# Fitting a minibinder to a helical face of a FlgN family protein

How does a small protein cover a greasy surface while also satisfying the charges around it? That is the problem posed by our target, a FlgN family protein from Rhodomicrobium, whose helices display leucines and alanines among arginines, lysine and glutamates. Our binder has 63 residues and meets this site mainly with two helices.

Target sequence: MKNSFERTERLLNAHRQLLLAARVEAEQMRALIEDSKREVAVAERYLSEADEGSVPPLLVVRRLAACENAVERNTILLEGLVQKALELSKIETLLKKRLEMRKDDKSKLELRLWLAEAIDTFLDQVARGKCRN

Starting binder: SAEAQYRLVEAVLQVVDDDANEIDDGDDDGKIEIALLAEAFRFYAEAVGNPDAQALADRKLPQ

Structure prediction before any mutation:
């Protein structure tokens, strides 16, 4: 049926949008982790240099703890995102294989329809006396 | 963003609903392809952790 190829194509396109969105989210999470690691490094250096206390050390310690917690939490979330993206990629492979099967089925159907039309045309010509053996 | 995630989930569910309405009981290939997209969609909703997107997915997809 003509709808099966178009349906599989629509489903694959929707799936590809999901996969792209998951990869964007993973990249954004990597950027957040790197930002938090830079803040950890800044806070640690401020505390080790201790001779320039325009910011109270307790506030810096609290910020350091928050940034360390963000690194830990977001690393776990990133690992989960990566695993789900791998599962999405496996499903994309299955849909892509099915789309190729639909393309082959469509080509076989078109050949069968062309042959059936050619046979009907020949039989009509024979019935009218137009075919010369 | 949370809104972009919700809109994507909503758009994918529309594709699933539209194609599910066109599928006969005897169209096993169509059922398989819908199920694959639904599984991919569930993986995405879980991965992004958007509670509104996850709730929408849970209401619309079979478990």
């Amino acid at each position: 049926m003509k709808n099966s190829f178009e349906r599989t194509e629509r489903l694959l396109n929707a799936h590809r949008q999901l996969l792209l969105a998951a990869r964007v989210e993973a990249e954004q999470m990597r950027a957040l982790i790197e930002d938090s690691k830079r803040e950890v490094a800044v806070a640690e250096r401020y505390l080790s240099e201790a001779d320039e206390g325009s910011v109270p050390p307790l506030l810096v310690v609290r910020r350091l703890a928050a940034c360390e917690n963000a690194v830990e939490r977001n690393t776990i979330l990133l690992e989960g995102l990566v695993q789900k993206a791998l599962e999405l990629s496996k499903i994309e492979t299955l849909l892509k294989k099915r789309l190729e099967m639909r393309k082959d089925d469509k080509s076989k159907l078109e050949l069968r329809l062309w042959l059936a039309e050619a046979i009907d045309t020949f039989l009509d010509q024979v019935a009218r006396g137009k075919c010369r053996n | 963003s949370a809104e972009a995630q919700y809109r994507l989930v909503e758009a994918v569910l529309q594709v699933v609903d539209d194609d599910a309405n066109e599928i006969d009981d005897g169209d096993d290939d169509g059922k398989i392809e819908i199920a694959l997209l639904a599984e991919a969609f569930r993986f995405y909703a879980e991965a992004v952790g958007n509670p509104d997107a996850q709730a929408l997915a849970d209401r619309k997809l079979p478990q």

All the structures and binding effects here are computed, and only experiments could confirm them. Each step makes one change to the template, meaning the best binder so far.

## Step 1: Ala47Thr

Ala47, in binder helix 2, rests against target Leu81 and Lys84. How does Ala47Thr affect the favourability of binding?

Prediction: It is essentially unaffected, and the template stays. Threonine touches only Leu81, while binder Phe41 gains contact with target Leu18, perhaps an even exchange.

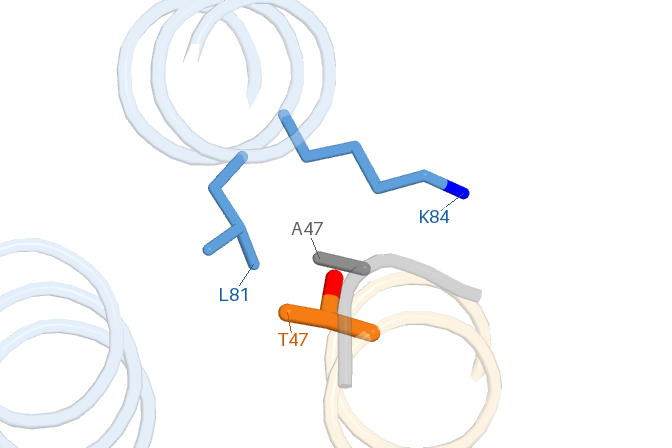
Ala47Thr beside target Leu81 and Lys84, with the old side chain gray, the new one orange and target residues blue. Dashes in these pictures mark polar contacts in a single prediction; some don't hold up in repeat predictions, and the text doesn't count them.

## Step 2: Leu8Tyr

Leu8, in binder helix 1, lies against target Gln17 and Leu18. How would Leu8Tyr alter engagement with the target?

Prediction: Engagement weakens, so leucine stays. Tyrosine cannot be placed reliably; its ring may suit this spot poorly.

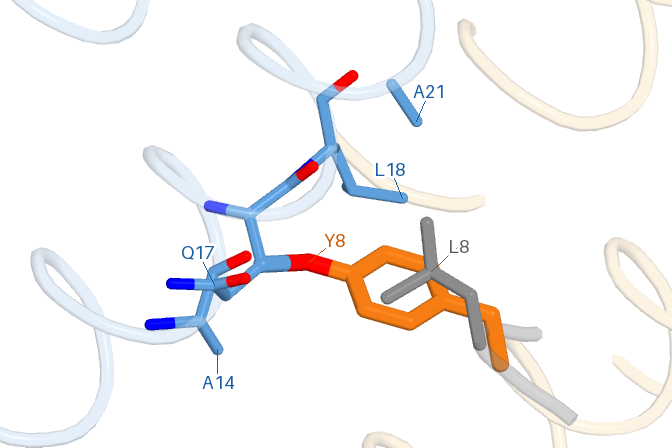
Leu8Tyr with target Ala14, Gln17, Leu18 and Ala21.

## Step 3: Phe43Ile

Phe43, in helix 2, touches target Lys84, Glu87, Leu88 and Ile91. Imagine the template with only Phe43Ile changed: how would its affinity compare?

Prediction: Affinity is higher, and this becomes the template. Isoleucine gives up Ile91 but keeps the other partners, suggesting that a compact, branched side chain fits more comfortably than a ring.

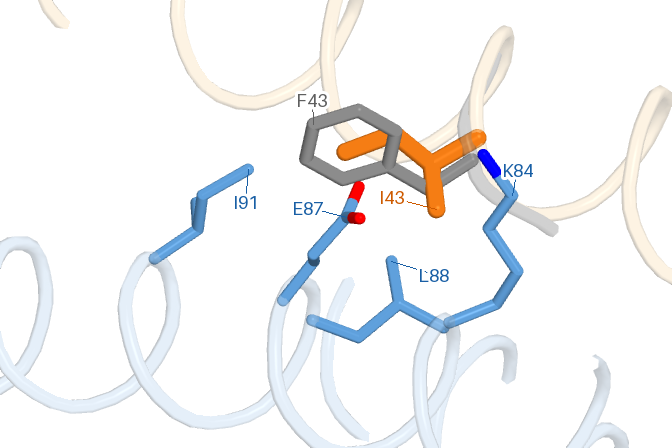
Phe43Ile with target Lys84, Glu87, Leu88 and Ile91.

## Step 4: Ala40Gly

Ala40, in helix 2, meets target His15 and Ile91. Should we consider Ala40Gly a downgrade?

Prediction: No, it is an upgrade, and we carry it forward. Glycine only grazes target His15, Leu18, Leu88 and Ile91, and binder Leu36 loses touch with Ile91. Space may be so tight that even a methyl group crowds the helices.

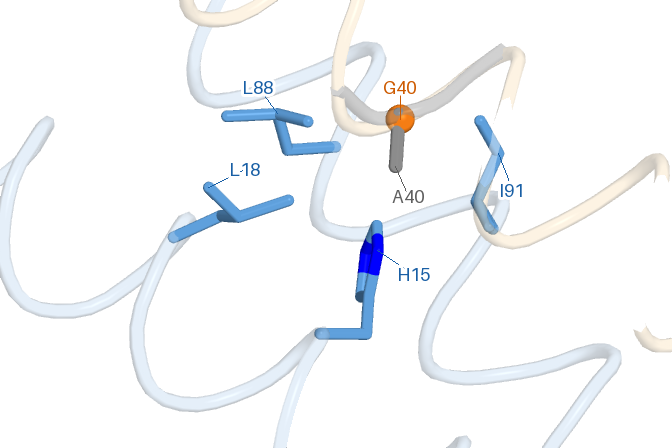
Ala40Gly with target His15, Leu18, Leu88 and Ile91.

## Step 5: Asp27Gln

Asp27, in a binder loop, forms a salt bridge with target Arg7. Does Asp27Gln make the binder stick better?

Prediction: No, binding worsens, so aspartate stays. Neutral glutamine finds no lasting partner. Binder Asp29 trades target Arg98 for Arg7 and Ser4, and binder Glu33 loses its bridge to Arg7. Removing a charge seems to unsettle the wider network.

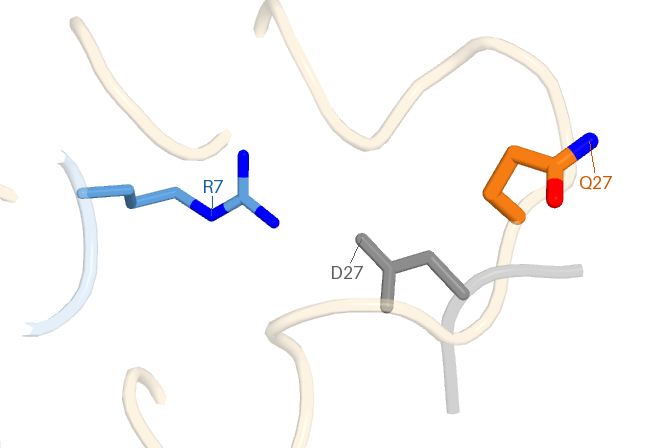
Asp27Gln with target Arg7.

## Step 6: Leu36Asp

Leu36, in helix 2, nestles against target Leu94 and Leu95. What does Leu36Asp do to the favourability of binding?

Prediction: It falls sharply, and leucine stays. Aspartate has no dependable modelled position. Burying a carboxylate among leucines probably strips away its water without offering a replacement partner.

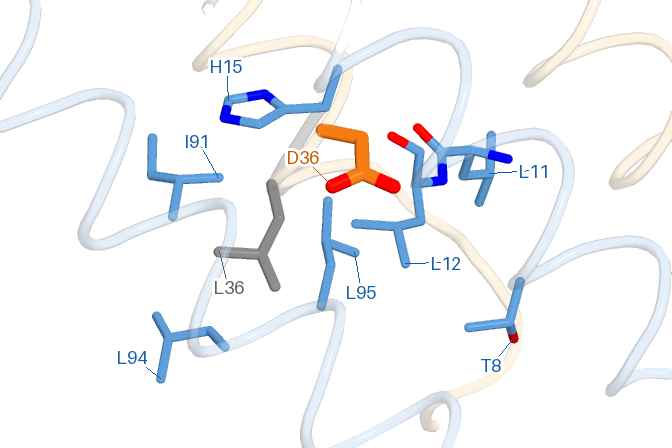
Leu36Asp laid onto the earlier design's pose, with target residues including Ile91, Leu94 and Leu95.

## Step 7: Glu33Pro

Glu33, in helix 2, forms salt bridges with target Arg7, Arg98 and Arg102, hydrogen-bonds to Thr8 and touches Leu95. How would Glu33Pro affect engagement?

Prediction: Engagement weakens greatly, and glutamate stays. Proline's placement is uncertain, but it lacks both the charge and a backbone NH, so it likely costs the salt bridges and may strain the helix.

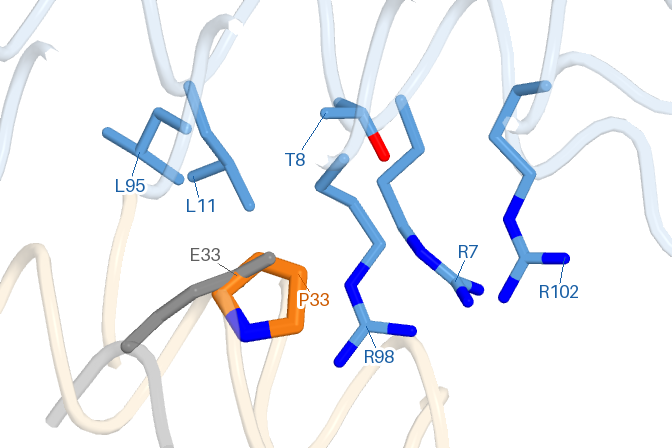
Glu33Pro with target residues including Arg7, Thr8, Arg98 and Arg102.

## Step 8: Leu8His

Return to binder Leu8, against target Gln17 and Leu18. If Leu8His is the only difference from the template, how does affinity compare?

Prediction: Affinity is lower, so we keep leucine. Histidine contacts target Ala21 instead. With tyrosine also faring worse, this position seems to prefer an aliphatic side chain that reaches Leu18.

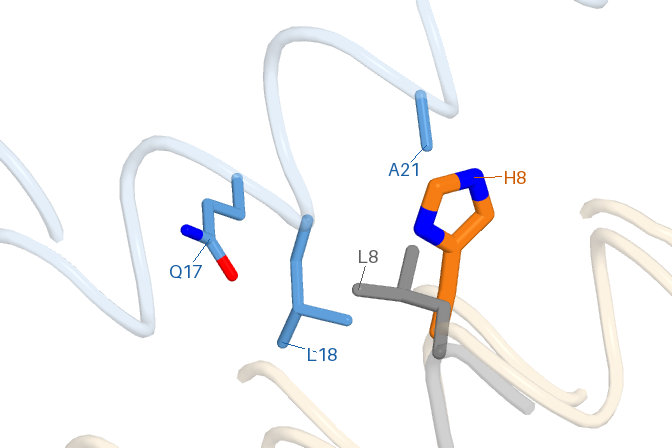
Leu8His with target Gln17, Leu18 and Ala21.

## Step 9: Glu22Thr

Glu22, in helix 1, pairs its charge with target Arg10. Would Glu22Thr count as a downgrade?

Prediction: No, it is a lateral move, and the template stands. Threonine makes no persistent target contact. The bridge may be dispensable because binder Asp19 also pairs with Arg10.

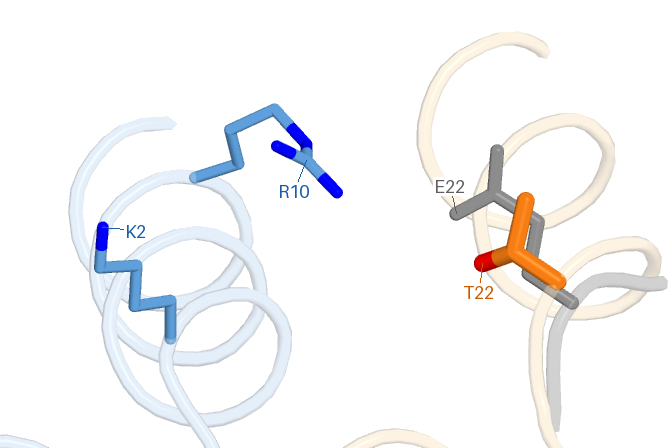
Glu22Thr with target Lys2 and Arg10.

## Step 10: Glu33Asp

Binder Glu33 reaches target Arg7, Thr8, Leu95, Arg98 and Arg102. Does the shortening in Glu33Asp help the binder stick?

Prediction: No, binding stays roughly where it is, and we retain glutamate. Aspartate loses Arg7 and Leu95 but keeps the hydrogen bond to Thr8 and the bridges to Arg98 and Arg102, which appear sufficient. Binder Asp29 also gains a backbone hydrogen bond with Arg98.

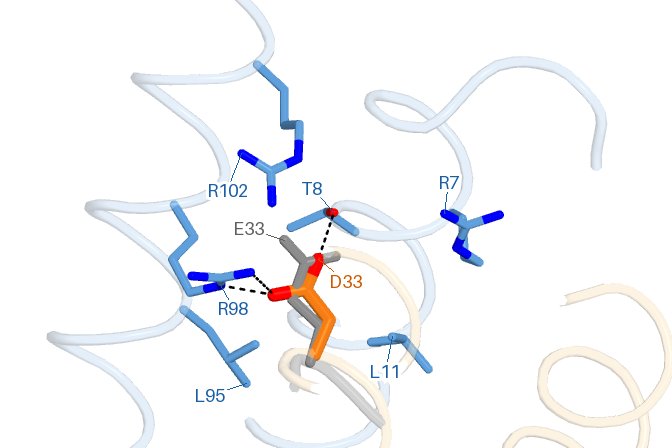
Glu33Asp with target residues including Arg7, Thr8, Arg98 and Arg102.

## Step 11: Val48Lys

Val48, in helix 2, leans against target Glu25. How does the favourability of binding respond to Val48Lys?

Prediction: It drops steeply, so valine stays. Yet lysine keeps the contact and adds a salt bridge to Glu25, which also gains a hydrogen bond from binder Tyr44. These contacts do not explain the loss.

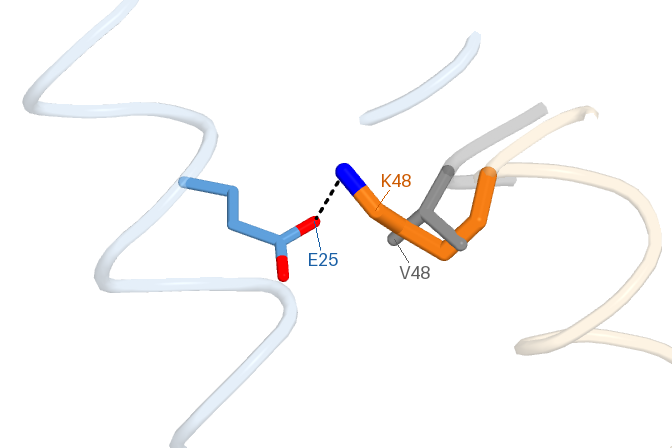
Val48Lys with target Glu25.

## Step 12: Gly40Asn

Binder Gly40 sits just within reach of target His15, Leu18, Leu88 and Ile91. What would Gly40Asn do to engagement?

Prediction: Engagement is far weaker, and glycine stays. No trustworthy arrangement emerges for asparagine. Since even alanine trails glycine, there is probably no room for a larger, polar group.

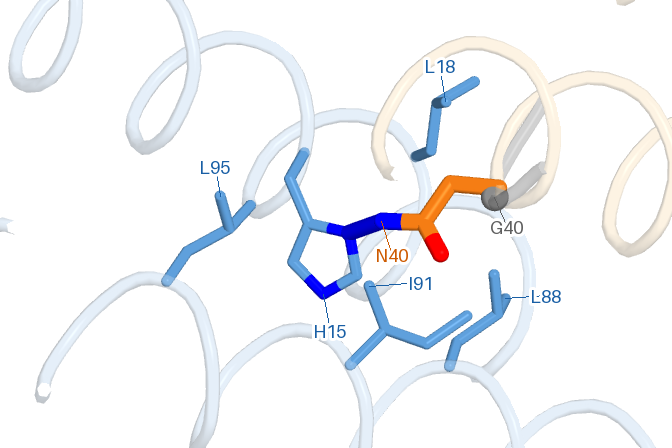
Gly40Asn with target His15, Leu18, Leu88, Ile91 and Leu95.

## Step 13: Ile34Met

Ile34, in helix 2, contacts target Leu11. Picture the template with Ile34Met alone: where would its affinity stand?

Prediction: Affinity is comparable, and isoleucine stays. Methionine also contacts Leu11, suggesting that either nonpolar shape serves.

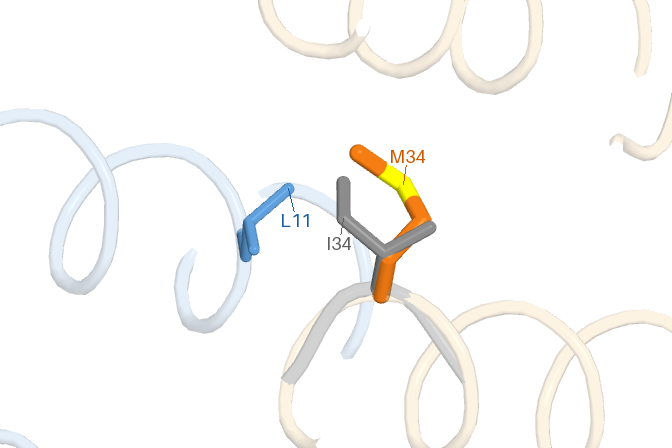
Ile34Met with target Leu11.

## Step 14: Phe41Val

Phe41, in helix 2, lies against target Leu18. Is Phe41Val a downgrade from the template?

Prediction: No, it is a large upgrade and becomes the template. Valine scarcely brushes Leu18. Binder Glu46 settles against target Lys84, while binder Ile23 and Asp29 lose packing against target Arg7 and Arg102, respectively. Removing the ring may relieve crowding, though the contacts alone do not explain so large a gain.

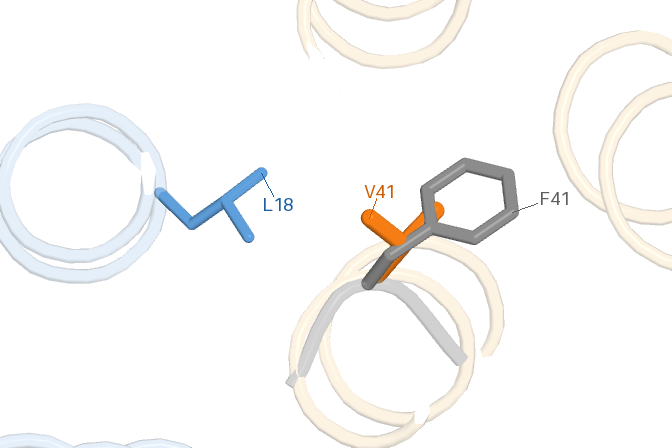
Phe41Val with target Leu18.

## Step 15: Tyr44Asp

Tyr44, in helix 2, covers target Leu18, Ala21 and Ala22. Does Tyr44Asp give a better grip?

Prediction: No, binding is much worse, so tyrosine stays. Aspartate keeps Leu18 and bridges to target Lys84 but leaves the alanines. Binder Glu46 loses Lys84, and binder Val48 loses target Glu25. The new bridge apparently displaces an existing one while nonpolar coverage is lost.

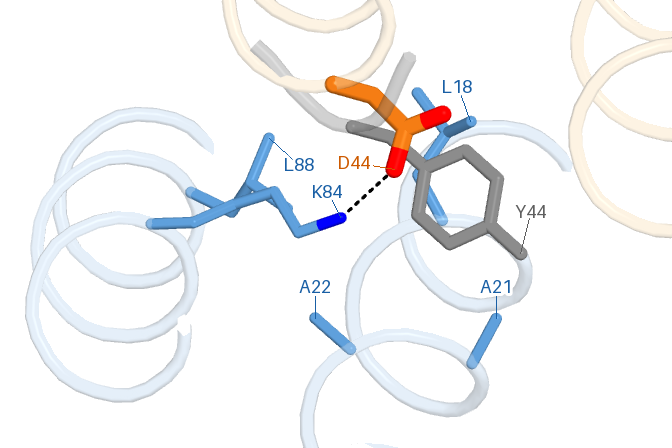
Tyr44Asp with target Leu18, Ala21, Ala22, Lys84 and Leu88.

## Step 16: Leu36Val

Binder Leu36 still touches target Leu94 and Leu95. How is the favourability of binding affected by Leu36Val?

Prediction: It hardly moves, and we keep leucine. Valine holds those partners and adds target Ile91, while binder Asp29 loses its bridge to target Arg102 and binder Ile32 parts from target Arg98. Recalling aspartate here, nonpolar character seems to matter more than exact size.

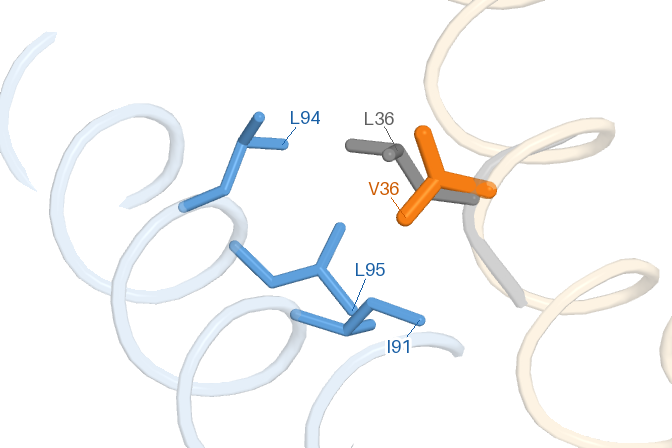
Leu36Val with target Ile91, Leu94 and Leu95.

## Step 17: Glu33Asp

In the template carrying Val41, binder Glu33 contacts target Thr8, Leu95, Arg98 and Arg102. How would Glu33Asp alter engagement in this setting?

Prediction: Engagement is about the same, and glutamate stays. Aspartate again loses Leu95 but preserves the polar links to Thr8, Arg98 and Arg102. Binder Ile23 regains target Arg7, and binder Asp29 adds a backbone hydrogen bond with Arg98. Charge appears more important than length.

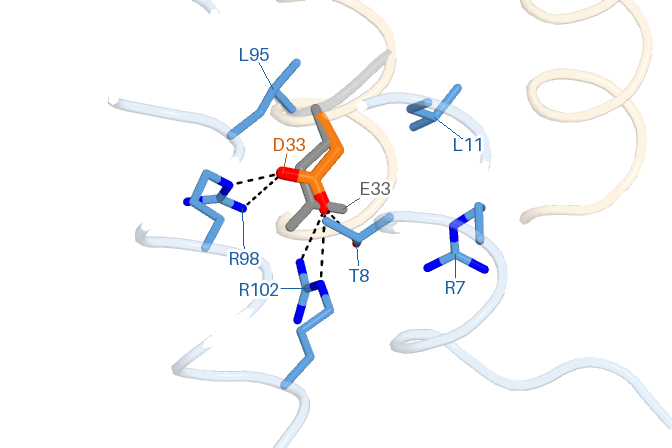
Glu33Asp with target residues including Thr8, Leu95, Arg98 and Arg102.

## What this target wants

The best design carries Phe43Ile, Ala40Gly and Phe41Val, and is predicted to bind far better than the start, with a confidently modelled interface.

Final binder: SAEAQYRLVEAVLQVVDDDANEIDDGDDDGKIEIALLAEGVRIYAEAVGNPDAQALADRKLPQ

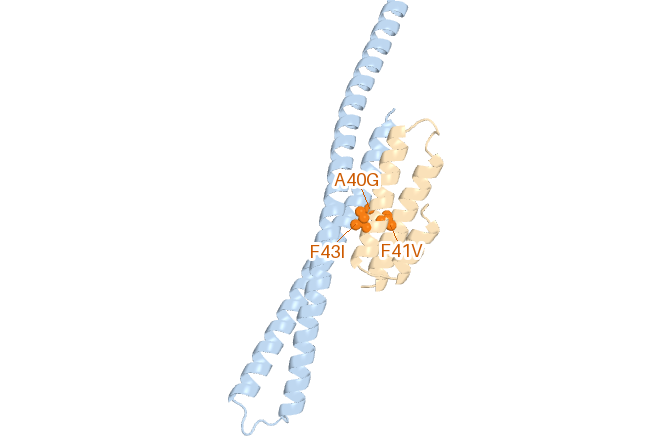
The final complex, with the target pale blue, the binder pale orange and side chains that differ from the start as orange spheres.

The predictions favour a nonpolar face on binder helix 2 with little bulk at its centre: glycine at 40, valine at 41 and isoleucine at 43. Around that centre, they favour nonpolar side chains at 34 and 36, with some freedom of shape, and Leu8 and Tyr44 over the patch around target Leu18. Binder Leu37 also lies in the interface but is untested.

Toward the target's arginines, the predictions favour aspartate at binder position 27 and either acid at 33, while the acid at 22 is optional. They disfavour tyrosine or histidine at 8, proline at 33, asparagine at 40, aspartate at 36 or 44, and lysine at 48. At 44 and 48, even a new salt bridge accompanies much weaker predicted binding, so an opposite charge nearby is not reason enough to give up an uncharged contact.